# Minibinder variants against a mycobacterial STAS domain-containing protein

A threonine at the very start of a helix, just after a loop glycine, marks this site on a STAS domain-containing protein from Mycobacteriaceae. Alanines and a phenylalanine follow it along the helix, and the helices to either side each present an arginine. All structures and effects described here are computed rather than measured.

Target sequence: MFRPAPEALDRREHHHRAQFSASHRTSNAVVTVEGEVDATNSRAMATYVESQLFGVSHLVLDLRLVDFFGTAGFAALHNINVICSRSGVTWQLRCGRQVRRLLAICNPDGVLPLEKPQSVLDDLQAGDCALA

Starting binder sequence: SGERLSERDLRDLLYSIMEAFATNPEIWFDRRVQQALDRLYEILDSMEPGEEPDADYIAEQLTDGLAPYMEGVTIPAGNLEISAENGRVVIRRR

Here is the predicted structure of the unmutated complex.
């Protein structure tokens, strides 16, 4: 009798569990995501972020509490980048372990302006990073 | 064919496909597209140093999810191009 792979079972059972929240102070917003981001909720994450941008000039997307972040999550980050660009909102990403792992594999050269670990955040604070 | 793909080649494919579809959420959030890209990510994540999977094998893994959206589309990916012919994904080195 074969046992299914643990990773396969975890993907099916855990992809539905994320919570989104936001805090607003003046024209700054912080959106926090906790749990697991996969194909079942990645569109909801992008939609939630968009709903939080009224009157916002700068967004922080805080993913440090994300336990699983698959390619659907990476796609949602691209979608969020388009949303912020269209709305005139600058943004930065706070990565946890799972998000950093994916970005290290999928985007090592940083074609996306938001994904370089630590050094991208330093560049944004220095004012030289182009958001595109 | 005999085309072999390095780890960098696979990273270029994954990134370039994701970037190409980022502006079309109907494609990007299609479950079969996501399953194909998750499979490519799993291959990348599990590769041994120096391992170079066959390009036709990689193309086969991507076909069911990506081919329906790639009619008349060619995506450049580093030194590769990915397209679809006759309902199948094709990967060529350029």
């Amino acid at each position: 009798m074969f046992r299914p792979a643990p990773e396969a079972l975890d993907r099916r059972e855990h992809h539905h569990r994320a919570q989104f929240s936001a805090s607003h102070r003046t024209s700054n917003a912080v959106v926090t995501v906790e749990g697991e981001v996969d194909a079942t909720n990645s569109r909801a994450m992008a939609t939630y972020v968009e709903s939080q941008l009224f009157g916002v000039s700068h967004l922080v997307l805080d993913l440090r509490l994300v336990d699983f972040f698959g390619t659907a999550g990476f796609a949602a980050l691209h979608n969020i980048n388009v949303i912020c660009s269209r709305s005139g909102v600058t943004w930065q990403l706070r990565c946890g372990r799972q998000v950093r792992r994916l970005l290290a594999i999928c985007n090592p050269d940083g074609v996306l302006p938001l994904e370089k670990p630590q050094s991208v955040l330093d560049d944004l604070q220095a004012g030289d990073c182009a958001l595109a | 064919s005999g085309e072999r793909l390095s780890e960098r080649d696979l990273r270029d494919l994954l990134y370039s496909i994701m970037e190409a579809f980022a502006t079309n959420p109907e494609i990007w959030f299609d479950r079969r597209v996501q399953q194909a890209l998750d499979r490519l990510y799993e291959i990348l994540d599990s590769m041994e140093p120096g391992e170079e999977p066959d390009a036709d094998y990689i193309a086969e893994q991507l076909t069911d999810g990506l081919a329906p959206y790639m009619e008349g589309v060619t995506i450049p990916a580093g030194n590769l191009e990915i397209s679809a012919e006759n309902g199948r994904v094709v990967i060529r080195r350029r």

The 94-residue minibinder meets the target with helix 1, helix 2 and the loop between them. Each round mutates the parent sequence, meaning the best design so far, and is compared with it.

## The loop and helix 1

In round 1, F29I is predicted to impair binding. The binder's loop residue Phe29 rests against target Ser42 and Arg43, and with isoleucine there the complex cannot be modelled reliably. A β-branched side chain may fit this spot less well than a flat ring.

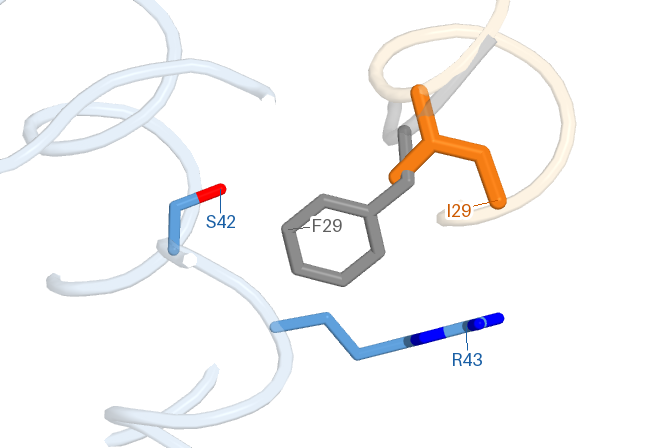
F29I beside target Ser42 and Arg43, with the old side chain in gray, the new one in orange and target residues in blue. Dashes in these pictures mark polar contacts in a single prediction; the discussion ignores those that don't recur across predictions.

Round 2 tests Y15D, which is also predicted to impair binding. Tyr15, on binder helix 1, lies against target Asn107 and Leu112, while the aspartate variant has no dependable placement. A short, negative side chain is probably a poor neighbour for this largely nonpolar patch.

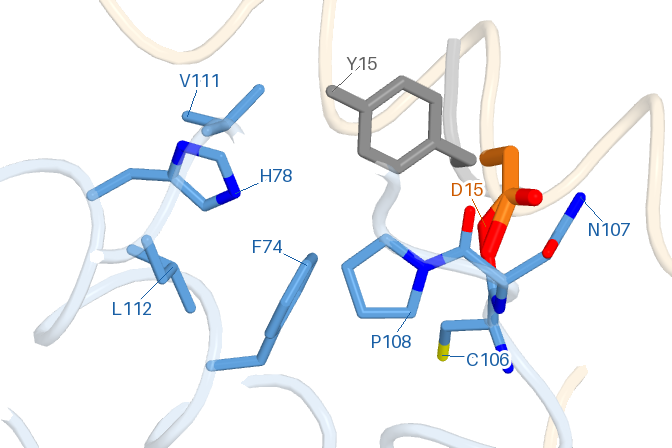
Y15D with nearby target residues, including Cys106, Asn107, Pro108 and Leu112.

F29D, in round 3, leaves predicted binding about the same. The binder's loop trades ring contacts with target Ser42 and Arg43 for a salt bridge to Arg43, which plausibly makes up the loss. The parent sequence keeps Phe29.

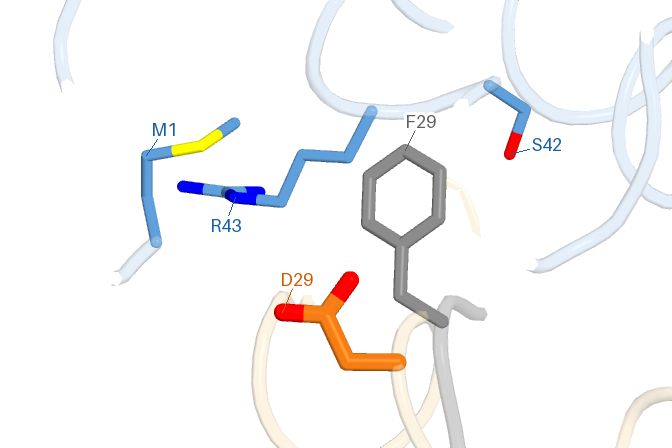
F29D near target Met1, Ser42 and Arg43.

Round 4 brings W28F, with no appreciable change in predicted binding. The binder's Trp28 touches target Ala75 from the loop, and phenylalanine reaches both Ala75 and His78. The smaller ring seems an adequate substitute, but it is not carried forward.

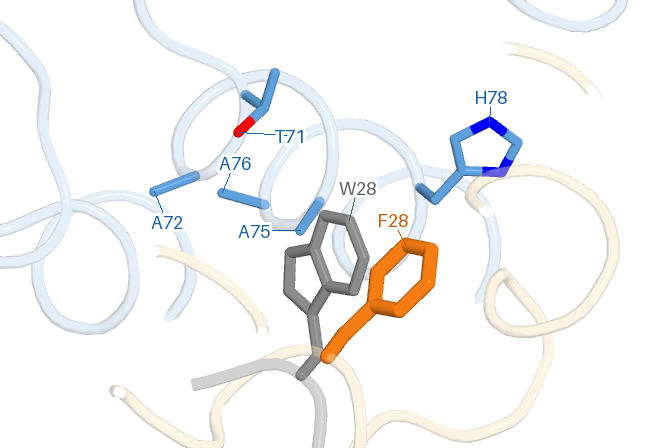
W28F beside the target helix bearing Ala75, Ala76 and His78.

## The helices facing target Thr71 and Arg101

Round 5 pairs M18D with L44V, and together they are predicted to impair binding. Met18 on binder helix 1 sits against target Thr71 and Phe74, and Leu44 on binder helix 2 meets target Ile105. The variant yields no trustworthy complex. Burying a carboxylate beside a phenylalanine is a likely cost, though the shorter valine could contribute too.

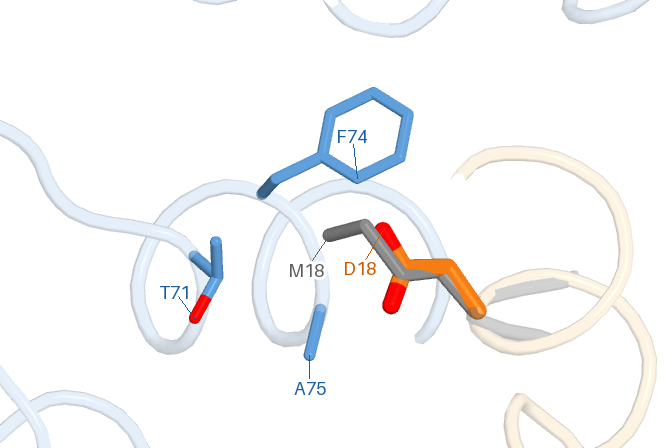
M18D, with the variant laid onto the parent's pose, near target Thr71, Phe74 and Ala75.

In round 6, D38L and D45Y are jointly predicted to impair binding. Both remove acids from binder helix 2: Asp38 hydrogen-bonds to the side chain and backbone of target Thr71, while Asp45 forms a salt bridge with target Arg101 and touches Ile105. The variant's position on the target is uncertain. Leucine cannot make the hydrogen bonds of Asp38, which offers one explanation, but neither mutation is tested alone.

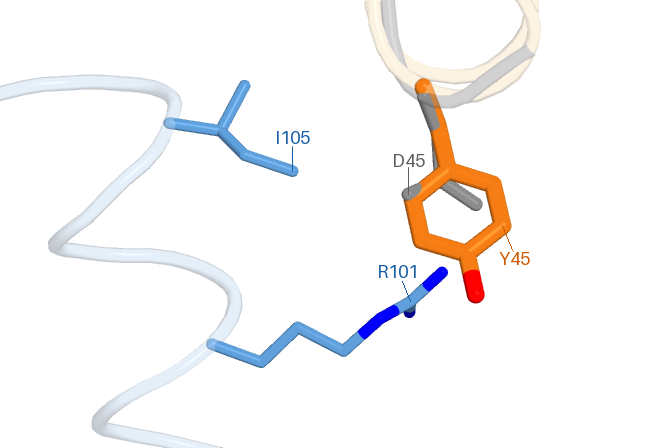
D45Y, with the variant overlaid on the parent's pose, beside target Arg101 and Ile105.

Round 7 makes D45L alone, and this is predicted to improve binding. The binder gives up its salt bridge, and Leu45 instead lies against target Arg101 and Ile105. Arginine has a hydrocarbon stretch beneath its charged tip, and covering it may be worth more than an ion pair that competes with water. D45L enters the parent sequence.

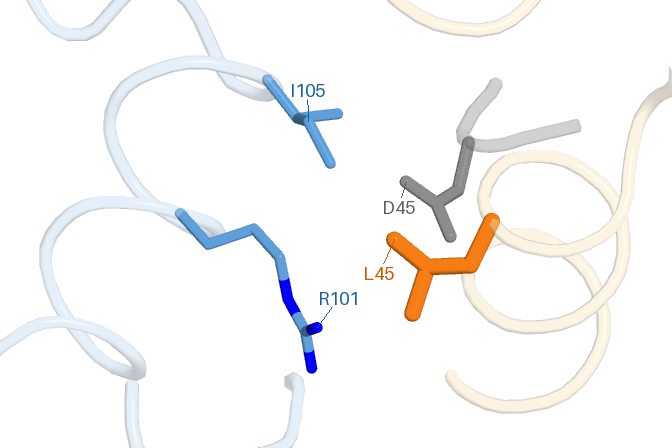
D45L next to target Arg101 and Ile105.

The round 8 combination, Q34L and D38H, is predicted to impair binding severely. On binder helix 2, Gln34 contacts target Ala39 and Ala72, and Asp38 bonds to target Thr71. No reliable arrangement emerges for the variant. Aspartate suits the start of a helix, where backbone NH groups lack partners, so its loss is a suspect shared with round 6, although Q34L may also matter.

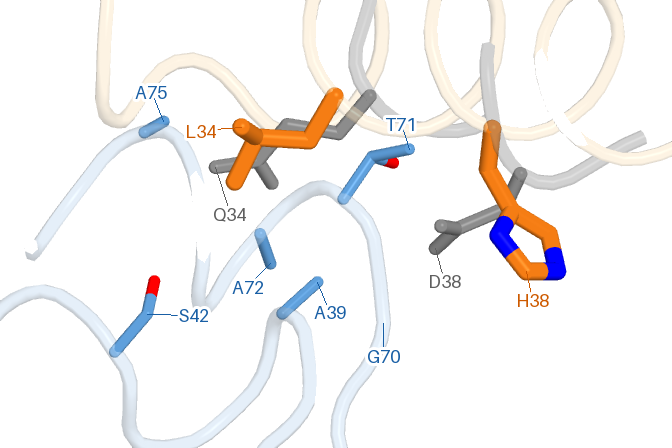
Q34L and D38H among target residues including Ala39, Gly70, Thr71 and Ala72.

Q34W, the mutation in round 9, is predicted to improve binding greatly. Where glutamine touches target Ala39 and Ala72, the binder's Trp34 spreads over Thr71, Ala72 and Ala75 and hydrogen-bonds through its backbone to Thr71. The small alanines probably leave room for a broad ring to settle against the helix. Elsewhere, binder Thr23, Trp28 and Arg31 gain contacts with target His78, Ala76 and Ala39, respectively. Q34W is carried forward.

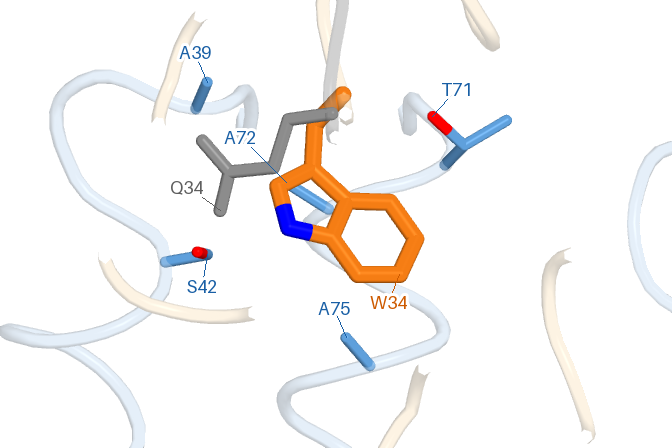
Q34W with target Ala39, Ser42, Thr71, Ala72 and Ala75.

Round 10 combines R31E with the reversion W34Q, and the pair is predicted to impair binding sharply. Arg31 on binder helix 2 leans on target Ala39 and Thr40, whereas glutamate finds no lasting partner. The binder's Gln34 hydrogen-bonds to target Thr71 and the Ala72 backbone but does not cover Ala75. Binder Ala22 also loses target Ala75 and Asn79, and binder Thr23 loses His78. Given round 9, removing the tryptophan could explain much of this, leaving the share of R31E unknown.

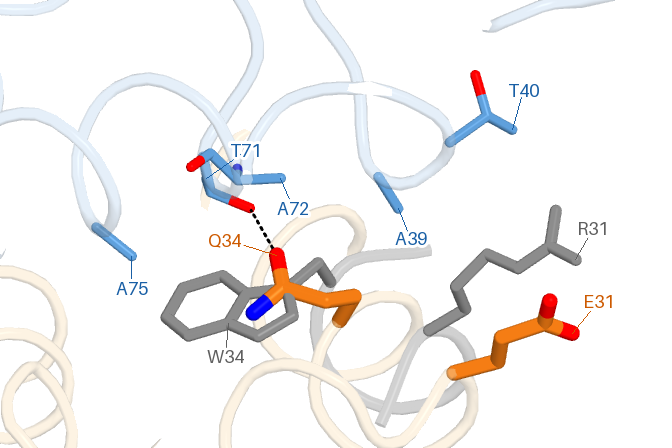
R31E and W34Q near target Ala39, Thr40, Thr71, Ala72 and Ala75.

## Around target Ile105 and across the binder's loop

With L14N and T23Y in round 11, binding is predicted to be strongly impaired. Leu14 on binder helix 1 contacts target Ile105, and Thr23 in the binder's loop contacts target His78. The variant cannot be placed with confidence. Asparagine may spoil a hydrophobic contact, tyrosine may crowd the loop, or both.

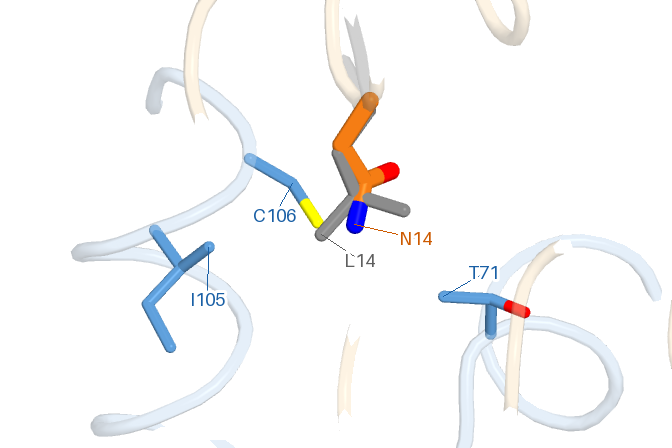
L14N beside target Thr71, Ile105 and Cys106.

Round 12 introduces Y41W, which is predicted to impair binding. From binder helix 2, Tyr41 hydrogen-bonds to target Arg101 and the backbone of Leu102 while resting on Leu102 and Ile105. Tryptophan touches these same residues but makes neither hydrogen bond, and binder Leu44 loses contact with target Ile105. The tyrosine hydroxyl appears to supply something a larger ring cannot.

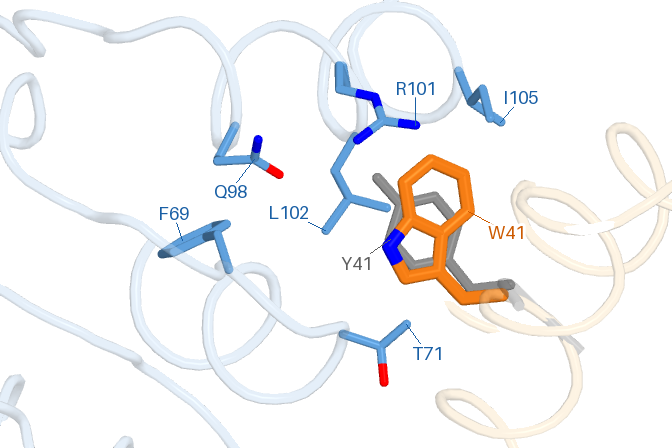
Y41W among target residues including Arg101, Leu102 and Ile105.

In round 13, Y15R and W28A together are predicted to improve binding. The binder's Arg15 keeps the tyrosine's contact with target Cys106 and adds Ile105. Binder Trp28 spans target Arg43, Ala46, Ala75, Ala76 and Asn79 in the parent sequence, whereas alanine only grazes Ala75. The binder's Phe29 picks up target Ser42, Ala76 and Asn79, suggesting that it moves into the vacated space, although binder Ala22 loses a backbone hydrogen bond to Asn79. Neither mutation can be credited alone, and both join the parent sequence.

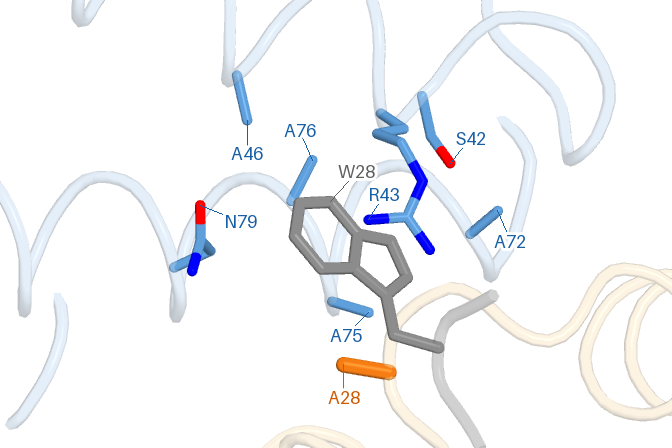
W28A with target residues including Arg43, Ala46, Ala75, Ala76 and Asn79.

F29E follows in round 14 and is predicted to impair binding. The binder's Glu29 touches target Arg43 and forms a salt bridge with it, but gives up Ser42, Ala76 and Asn79. Aspartate makes a similar trade without penalty in round 3. The ring now covers more of the target and may be harder to replace, though the two acids also differ in length.

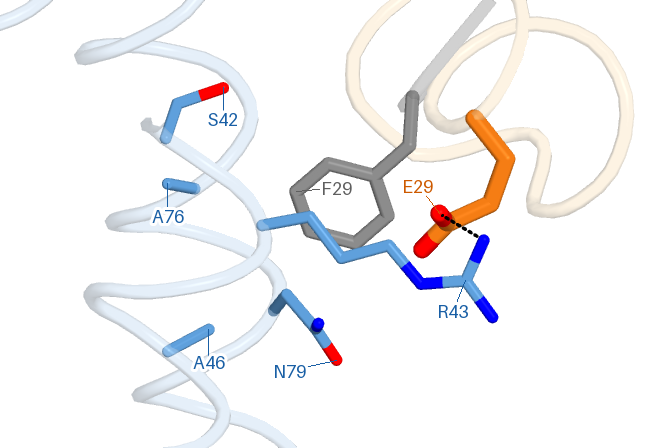
F29E near target Ser42, Arg43, Ala46, Ala76 and Asn79.

## Helix 2 against target Thr71 and its neighbours

Round 15 tries W34I, a mutation predicted to impair binding. The binder's Ile34 touches target Ala39 and Ala72 but lacks the tryptophan's contacts with Thr71 and Ala75, including the backbone hydrogen bond. On binder helix 1, Met18 loses target Leu102, and Ala22 loses target Phe74 and Ala75. Hydrophobicity alone seems insufficient here without the breadth of the indole ring.

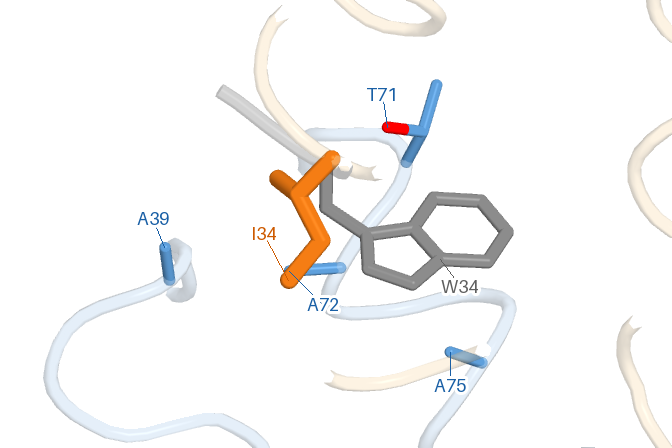
W34I beside target Ala39, Ala72, Thr71 and Ala75.

L37W and L45E, combined in round 16, are predicted to impair binding heavily. Binder Leu37 sits against target Thr71 and binder Leu45 against target Arg101, and the variant gives no credible complex. Tryptophan may be too bulky beside Thr71, while glutamate restores a charge like the one removed in round 7. Their effects cannot be separated.

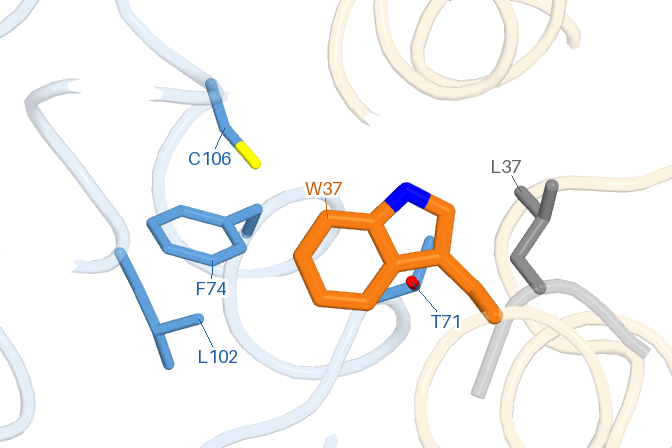
L37W with target Thr71, Phe74, Leu102 and Cys106.

## The flanks of the interface

Predicted binding is essentially unchanged by E19M in round 17. Glu19 on binder helix 1 only brushes target Phe74 and Cys106, and methionine makes fuller contact with Phe74. That contact brings no evident benefit, so the parent sequence retains glutamate.

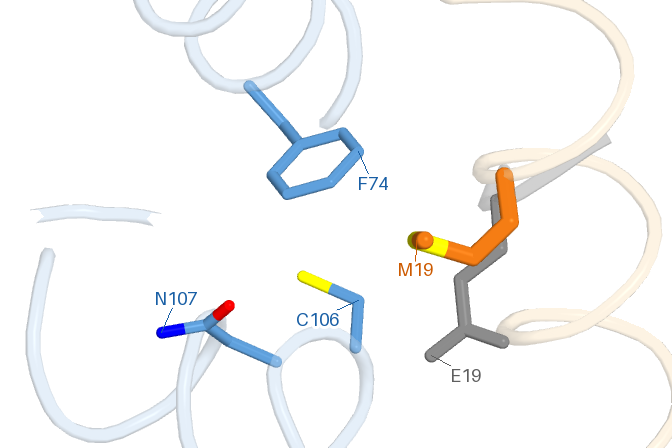
E19M near target Phe74, Cys106 and Asn107.

In round 18, F29Q is predicted to impair binding. The binder's Gln29 hydrogen-bonds to target Arg43 in place of the ring's contacts with Ser42, Arg43, Ala76 and Asn79. Binder Thr23 and Arg31 also part from target His78 and Thr40, respectively. As with glutamate, a polar link to the arginine apparently fails to repay the lost coverage in this parent sequence.

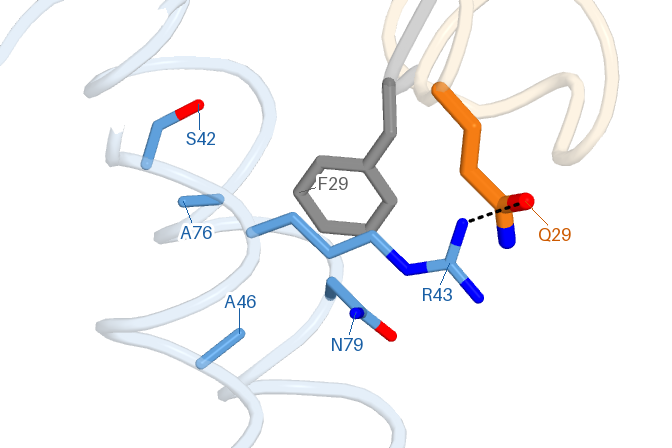
F29Q among target Ser42, Arg43, Ala46, Ala76 and Asn79.

Round 19 tests L44W, which makes little difference to predicted binding. Either side chain reaches target Ile105 from binder helix 2, and binder Asp38 gains a contact with target Gly70. The position seems to have room for extra bulk without rewarding it, and Leu44 stays.

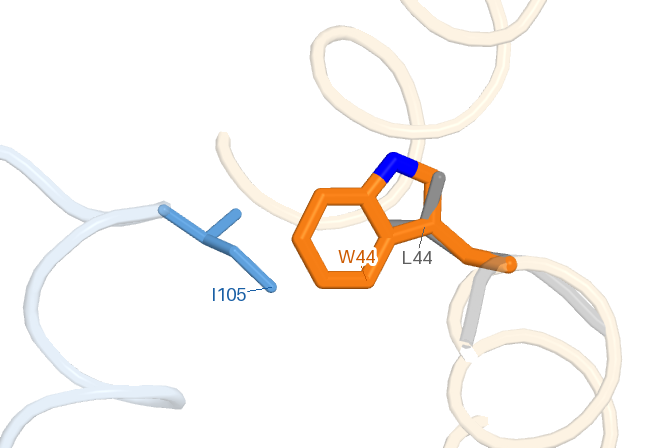
L44W next to target Ile105.

## The whole interface

The best design overall is the round 13 variant, which carries Y15R, W28A, Q34W and D45L. Its interface is modelled with confidence, and the mutations together are predicted to improve binding greatly over the start.

Final binder sequence: SGERLSERDLRDLLRSIMEAFATNPEIAFDRRVWQALDRLYEILLSMEPGEEPDADYIAEQLTDGLAPYMEGVTIPAGNLEISAENGRVVIRRR

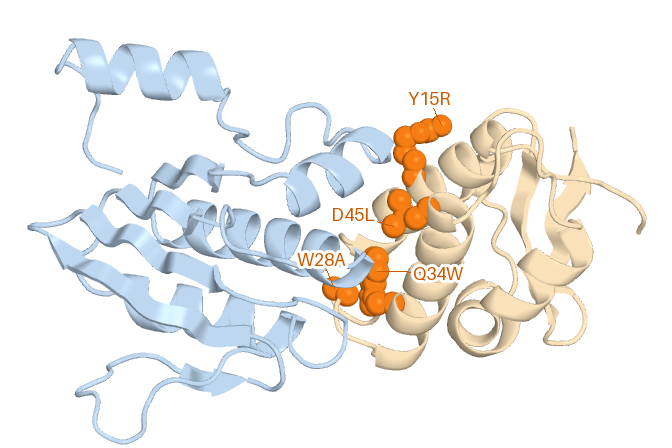
The final complex, with the target in pale blue, the binder in pale orange and side chains that differ from the start as orange spheres.

The predictions favor a binder built around target Thr71. On binder helix 2, that means tryptophan at position 34 to cover the threonine and nearby alanines, tyrosine at 41 to hydrogen-bond with target Arg101 and the Leu102 backbone, and leucine rather than aspartate at 45 to lie along Arg101. The binder's hydrogen-bonding Asp38 and hydrophobic Leu14, Met18 and Leu37 also look worth keeping, though the evidence for them comes only from paired mutations. In the binder's loop, phenylalanine is favored at 29, alongside alanine at 28 when that is paired with arginine at 15 on helix 1.

Binder positions 19 and 44 accept the nonpolar replacements tried, with no predicted gain. The predictions argue against aspartate at 15, isoleucine at 29 or 34, tryptophan at 41, and exchanging a well-seated ring at 29 for a polar link to target Arg43.